Side-chain replacements in a nanobody directed at an ABM domain-containing protein

The target was an ABM domain-containing protein from a Candidatus Saccharibacteria bacterium.

Target sequence: MYRYIWKIKLKGGVTEQDLVDHWRESSTVLQEYPGALGTHLHRTRGEENSYFAVAEWESQAARDAMAEDVNAGVSDRSKRWLKFAKNDDFGLVDPRFAGEEIGVVLPKNQK

Starting nanobody, numbered sequentially along the chain: EVQLVESGGGLVQAGGSLRLSCVASGIIVEDHAIAWYRQPPGNERDWVATIADDLRFYADSVKGRFTVSRDNAKNTLYLQMNSLEPEDTATYYCWDFESDIWGQGTLVTVSS

Here is the predicted structure of the unmutated complex.
């Protein structure tokens, strides 16, 4: 499991619903890439117009293959996603955290 | 204080190349989504390209001709512009999304 965390900050005039609608459409395309395991959008506690998304991938290699395809911008999938990746309204900002899961602890009554 | 300073603009013939620089202070460019915009004479400011972590995005009009890159040691972004056309004539700005700070711009003139 590889996780990638994006912080998102809205410009003035952009509503939370605008973000959710845009994020849902763009993320649906990203979930078509091999190894995508979902993504979760959150409000940042204590900060206005601030959100973060946690993307989950089977491996770093899977996420890196998506980034390479997007950067090349020639596949039908990358072109569909890139129409949503305009940064003039939403932006992608710090912090960026990414890493492989190296351990897990579950509640004692889980298998 | 966040400051962005563009440089490298000038006069170039069509088909030529230029590399623009955006030197930042008050932020670490590696950690920020930063964009290049351009304003053609008498027109509105248009988005050109963005770099965010390992992702790079381009407007359709510059794709394949322009490349955005970053030198983290110099805290500097670059816009490599190849195969320049007269319609690329504009003042070029870099912009930091988080701070909403613009540079003062650098003028690029492409002659036919």
């Amino acid at each position: 499991m590889y996780r990638y965390i994006w912080k998102i900050k809205l410009k003035g005039g952009v509503t939370e619903q605008d973000l959710v609608d845009h994020w849902r459409e763009s993320s649906t395309v990203l979930q078509e890439y091999p190894g995508a395991l979902g993504t979760h959008l959150h409000r940042t506690r204590g900060e206005e117009n601030s959100y973060f998304a946690v993307a989950e991938w089977e491996s770093q290699a899977a996420r890196d293959a998506m980034a390479e395809d997007v950067n090349a911008g020639v596949s039908d999938r990358s072109k569909r996603w890139l129409k949503f990746a305009k940064n003039d309204d939403f932006g992608l900002v710090d912090p960026r955290f990414a890493g492989e899961e190296i351990g897990v602890v579950l509640p004692k009554n889980q298998k | 204080e966040v400051q962005l300073v563009e440089s490298g603009g000038g006069l170039v013939q069509a088909g030529g190349s230029l590399r623009l620089s955006c030197v930042a202070s008050g932020i670490i460019v590696e950690d920020h989504a930063i964009a290049w915009y351009r304003q053609p004479p008498g027109n509105e400011r248009d988005w050109v390209a963005t770099i965010a972590d390992d992702l790079r995005f381009y407007a359709d009009s510059v794709k394949g001709r322009f490349t955005v890159s970053r030198d983290n040691a110099k805290n500097t972004l670059y816009l490599q512009m190849n195969s320049l056309e007269p319609e690329d004539t504009a003042t070029y700005y870099c912009w930091d999304f988080e701070s909403d700070i613009w540079g003062q711009g650098t003028l690029v003139t492409v002659s036919s």

Every structure and binding outcome described here was computed rather than measured.

The first variant, A33V/R56S/E98D, was a poorer predicted binder than the starting nanobody, which remained the parent sequence. In CDR1, V33 lay against target L92 as alanine had, and in CDR2, S56 kept a backbone hydrogen bond to target N71. In CDR3, E98 had rested on target V93 near the like-charged D94, whereas the shorter D98 formed a salt bridge with target K9. These contacts did not explain the decline.

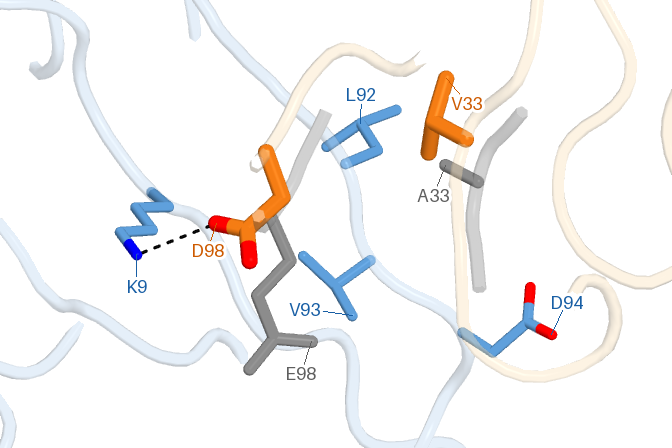
E98D and A33V near target K9, L92, V93 and D94, with old side chains in gray, new ones in orange and target residues in blue. Only one of the repeated predictions is pictured each time, with dashes for its possible hydrogen bonds; the discussion ignores those that don't recur across predictions.

With D31Y/A33S/L55I, predicted binding was essentially unchanged, and the parent sequence was kept. Y31 gave up the backbone hydrogen bond from D31 to target D94, while S33 added hydrogen bonds to target V93 and D94. In CDR2, I55 occupied the same hydrophobic patch as leucine, formed by target W6, A67 and V70, and also reached W81. Gains and losses may have cancelled.

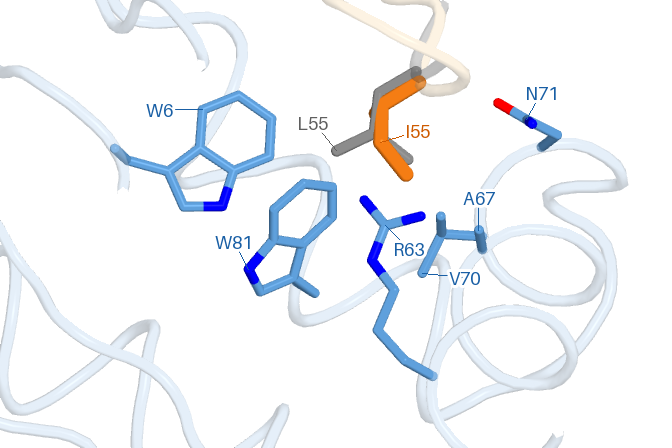
L55I among target W6, A67, V70 and W81.

E30D/D53R/L55V was predicted to bind far more weakly, and the variant could not be placed reliably on the target. In the parent sequence, E30 only grazed target R96, but D53 formed a salt bridge with it and a hydrogen bond to target Y4. Arginine at 53 would probably repel R96, and the smaller V55 may have underfilled the hydrophobic patch.

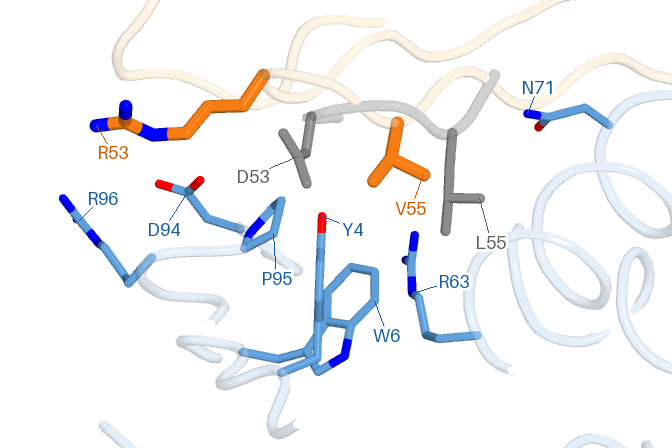
L55V and D53R with target Y4, W6, N71 and R96.

D31L/A33D/D54H was also a much poorer predicted binder, with no dependable model of the complex. Binder D54 had formed a salt bridge with target R63, which a largely neutral histidine would be unlikely to preserve. A33D also put a charge where a methyl group had met the nonpolar target L92.

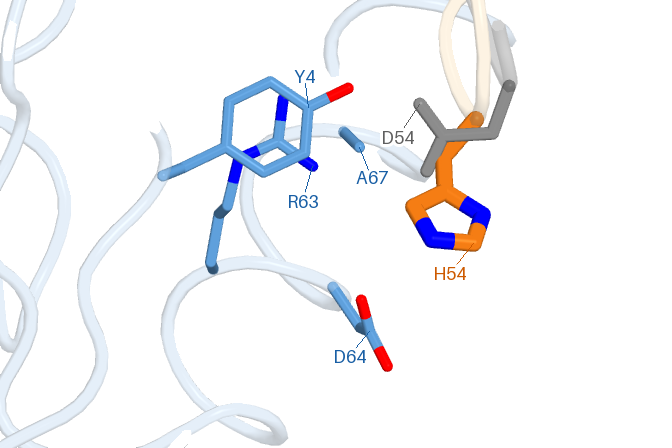
D54H beside target Y4, R63, D64 and A67.

For H32W/L55Q/E98Y, predicted binding was far weaker, and the nanobody's position was uncertain. Glutamine brought a polar amide to the site where L55 had lain against target W6, A67 and V70, a plausible cost. The effects of the two new aromatic residues could not be separated from it.

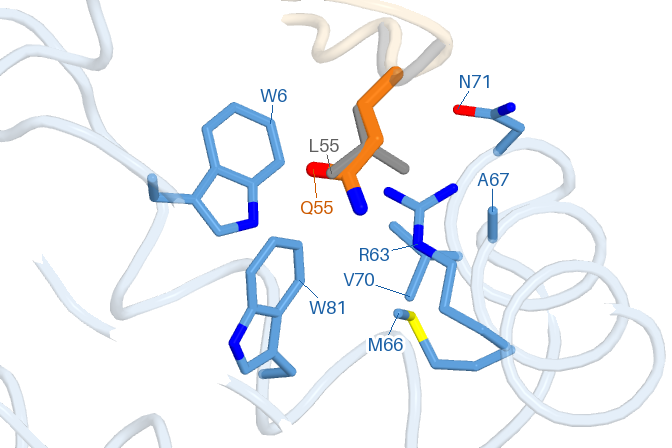
L55Q, overlaid on the pose of the parent sequence, near target W6, A67, V70 and W81.

The variant D31N/D53F/D54A was predicted to bind much more weakly and had no well-defined binding mode. It removed three carboxylates, including those at 53 and 54 that had paired with target R96 and R63. Neither phenylalanine nor alanine can form a salt bridge, so CDR2 may have lost its polar anchors.

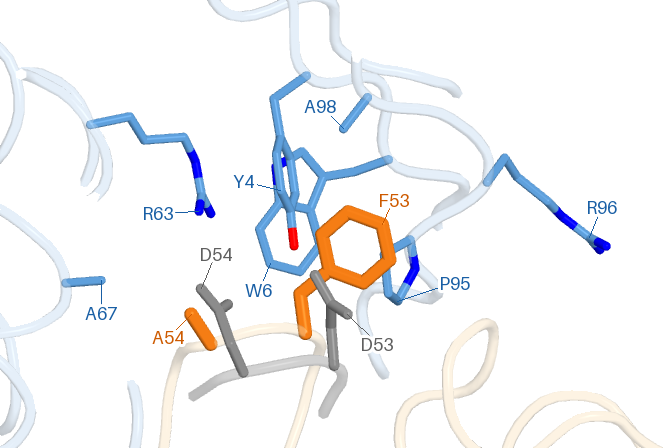
D53F and D54A with target Y4, R63 and R96.

L55I/F57L/E98D was a better predicted binder and became the parent sequence. I55 touched target V70 and W81, where leucine had touched W6, A67 and V70. L57 kept the contacts of phenylalanine with target W81 and A85 but not L82. D98 stayed against target V93 without the close approach to D94. Reduced repulsion or a better aliphatic fit around W81 may have helped. Only F57L was untried, but the other two had previously had different partners, so it could not be credited alone.

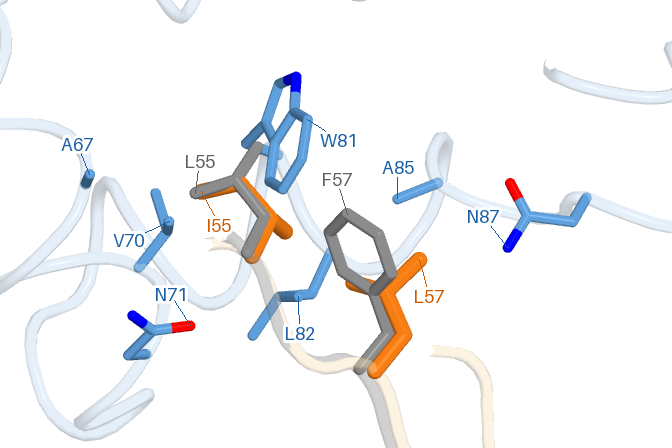
L55I and F57L beside target V70, W81, L82 and A85.

Against this new parent sequence, E30R/D53T/D54Y was a far poorer predicted binder and gave no trustworthy complex. Binder E30 and D53 had both formed salt bridges with target R96, and D54 with target R63. Removing all three acids and adding an arginine probably spoiled the charge match.

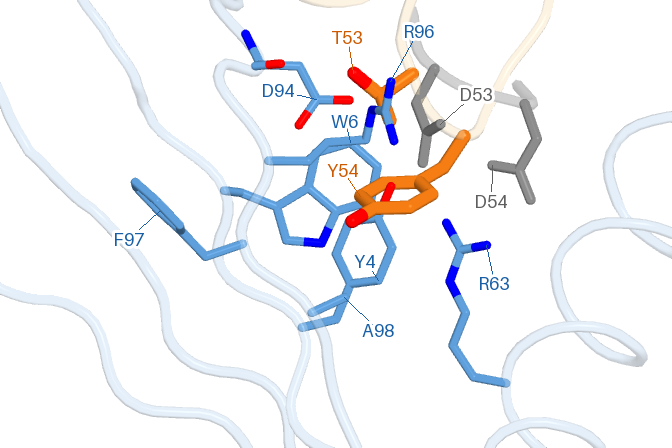
D54Y and D53T, overlaid on the pose of the parent sequence, with target Y4, R63 and R96.

Predicted binding was also much weaker for D53M/I55Q/D98M, whose placement was unresolved. Methionine could not reproduce the polar bonds from D53 to target Y4 and R96, and glutamine seemed ill suited to replace I55 against target V70 and W81. The effect of replacing D98, which had touched target V93, was unclear.

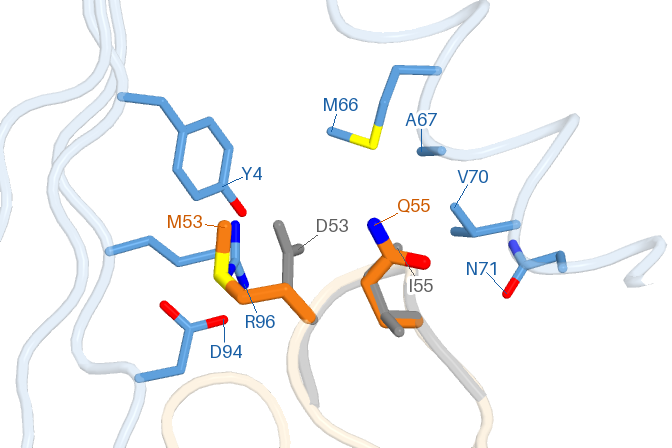
I55Q and D53M, overlaid on the pose of the parent sequence, with target Y4, A67, V70 and R96.

D31F/T50Y/R56E was predicted to bind far more weakly. F31 remained marginal to the interface, as D31 now was, and E56 retained the backbone hydrogen bond to target N71. T50 had made no consistent contact, whereas Y50 pressed against target L92. Elsewhere, a hydrogen bond from binder Y37 to target D88 disappeared. The bulky tyrosine or the charge reversal at 56 may have been unfavorable, but the contacts hardly accounted for so large a decline.

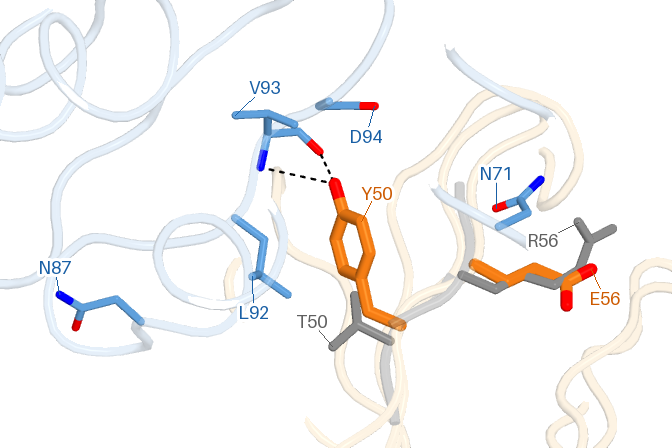
T50Y and R56E near target N71, N87 and L92.

D53S/L57F/D98W was a poorer predicted binder. Where D98 had touched only target V93, tryptophan spread across target K7 to K9 and G91 to V93, and F57 regained target L82. S53 hydrogen-bonded to target Y4 and D94 but lacked the salt bridge to R96, and binder Y37 lost its bond to target D88. The broader packing apparently did not make up for the lost polar interactions.

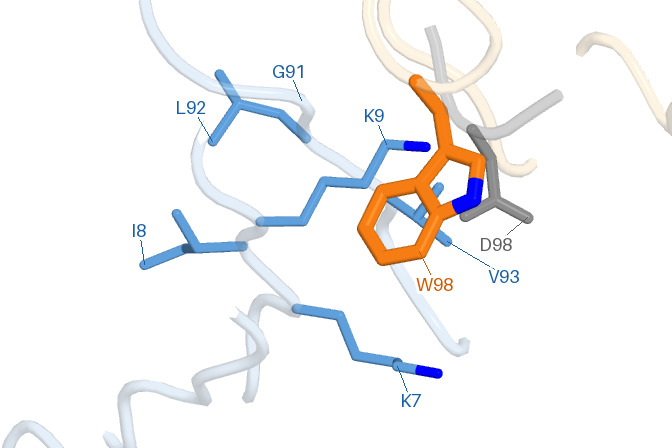
D98W with target K7, I8, K9, G91, L92 and V93.

With L57F/W95T/F97I, predicted binding was weaker. F57 met target W81 and A85 just as leucine had. In CDR3, however, T95 lost the contact of tryptophan with target K11, and I97 touched target L92 instead of G91 and V93. Aromatic rings offer broad faces to lysine side chains and exposed backbone, and their removal may have outweighed a new salt bridge between binder D98 and target R96.

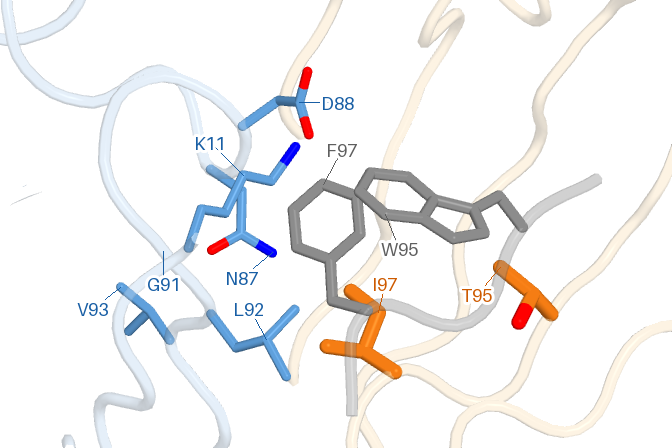
F97I and W95T near target K11, G91, L92 and V93.

D53N/W95Q/D98Y was likewise predicted to bind more weakly. Asparagine, close to aspartate in shape but neutral, hydrogen-bonded to target Y4 and D94 while giving up the salt bridge to R96. Q95 no longer held target K11, and the bond from binder Y37 to target D88 was lost. Y98 kept target V93 and added K9, seemingly too little to compensate.

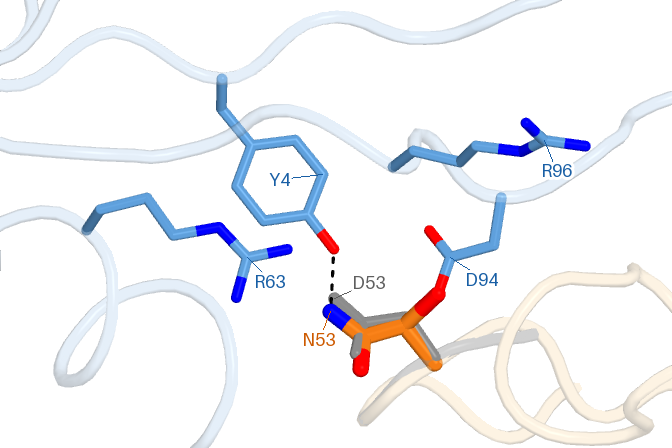
D53N among target Y4, R63, D94 and R96.

I55P/W95Y/D98E was a much poorer predicted binder, with no reliable orientation on the target. Proline restricts the backbone and may have distorted the CDR2 turn that had presented I55 to target V70 and W81. Replacing W95, the partner of target K11, could also have contributed.

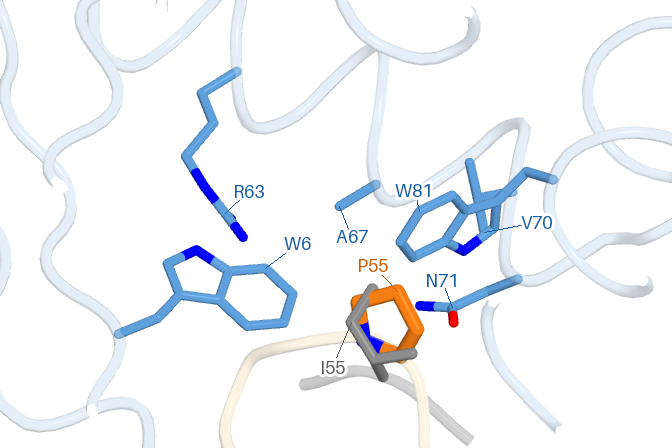
I55P near target W6, A67, V70 and W81.

D31Y/A33S/A52L was predicted to bind more tightly and became the parent sequence. All three positions had previously only brushed the target. Y31 now lay against target R96, a pairing that suits an aromatic ring, while S33 and the longer L52 both met target L92. Fuller packing around that leucine was a plausible explanation. D31Y and A33S had brought no net gain alongside L55I earlier, which hinted at a role for L52, although the backgrounds differed.

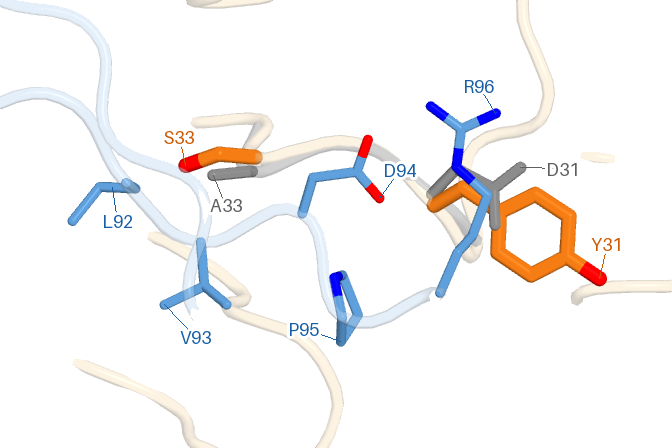
D31Y and A33S along target L92, V93, D94, P95 and R96.

Relative to that parent sequence, predicted binding of L52F/F97M/D98Y was far weaker. F52 left target L92 for W6 and W81. F97 had covered target K9, K11, F90 and G91, but methionine touched only L92, while Y98 gained packing against target K9 and L92. Binder Y31 and I55 also lost their contacts with target R96 and W81, suggesting that the replacements had disturbed the wider fit.

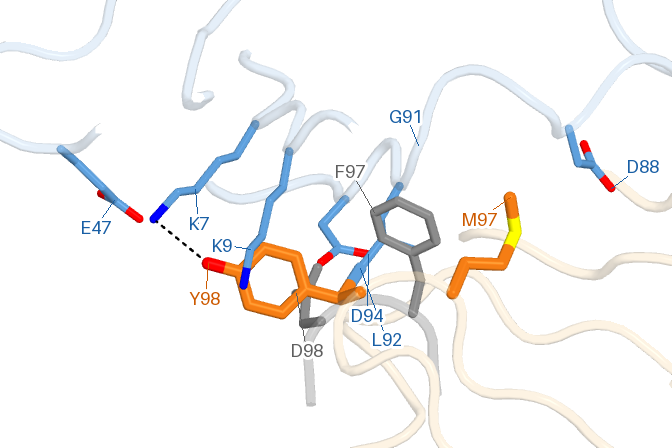
D98Y and F97M near target K9, G91 and L92.

S33A/L57M/F97I was a far poorer predicted binder. Position 33 shifted from target L92 to V93, and M57 added target L82 to its contacts with W81 and A85. I97 retained only target G91 from the surface that phenylalanine had covered, and binder Y31 again lost target R96. Every variant lacking F97 had declined, consistent with a need for its ring, though none changed that residue alone.

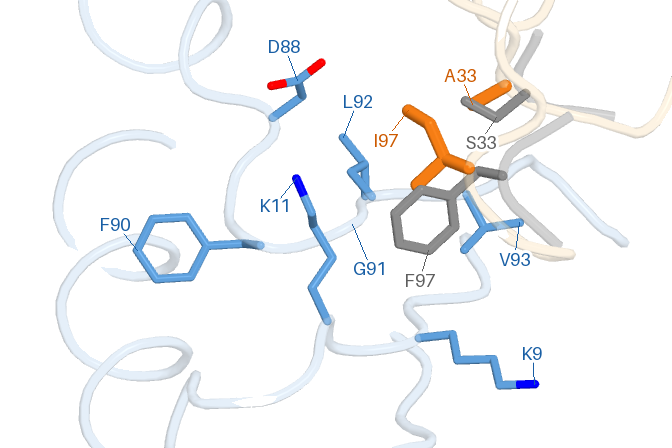
F97I and S33A with target K9, K11, F90, G91, L92 and V93.

The best design overall carried D31Y/A33S/A52L/L55I/F57L/E98D. It was a better predicted binder than the starting nanobody, and its interface was modelled with moderate confidence.

Final sequence: EVQLVESGGGLVQAGGSLRLSCVASGIIVEYHSIAWYRQPPGNERDWVATILDDIRLYADSVKGRFTVSRDNAKNTLYLQMNSLEPEDTATYYCWDFDSDIWGQGTLVTVSS

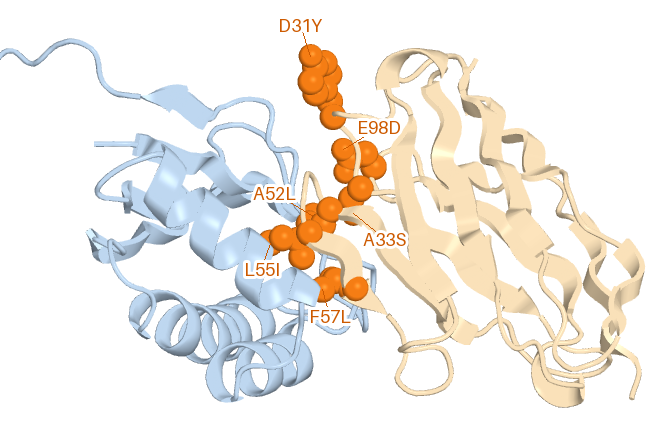
The whole final complex, with the target in pale blue, the binder in pale orange and side chains that differ from the start as orange spheres.

Because replacements were always made in groups, the preferences at single positions remained inferences. The predictions favored a CDR2 with two acids, D53 to hydrogen-bond to target Y4 and D54 to pair with target R63. Around them they favored aliphatic side chains: L52 against target L92, I55 against target A67 and W81, and L57 against target W81 and A85. Backbone hydrogen bonds tied binder positions 54 and 56 to target N71. In CDR1, the favored combination placed an aromatic Y31 on target R96 and a small S33 beside target L92. In CDR3, it kept the rings of W95 on target K11 and F97 across target K9, K11, F90 and G91, with a short aspartate at 98. Framework residues W47 and D60 added packing and a salt bridge at target K86.

The predictions disfavored variants that removed either CDR2 acid, put glutamine, valine or proline at 55, or replaced W95 or F97. Every variant that could not be placed on the target had lost either D54 or the leucine or isoleucine at 55. Large side chains at 50 or 98 appeared only in poorer predicted binders, even when they added contacts.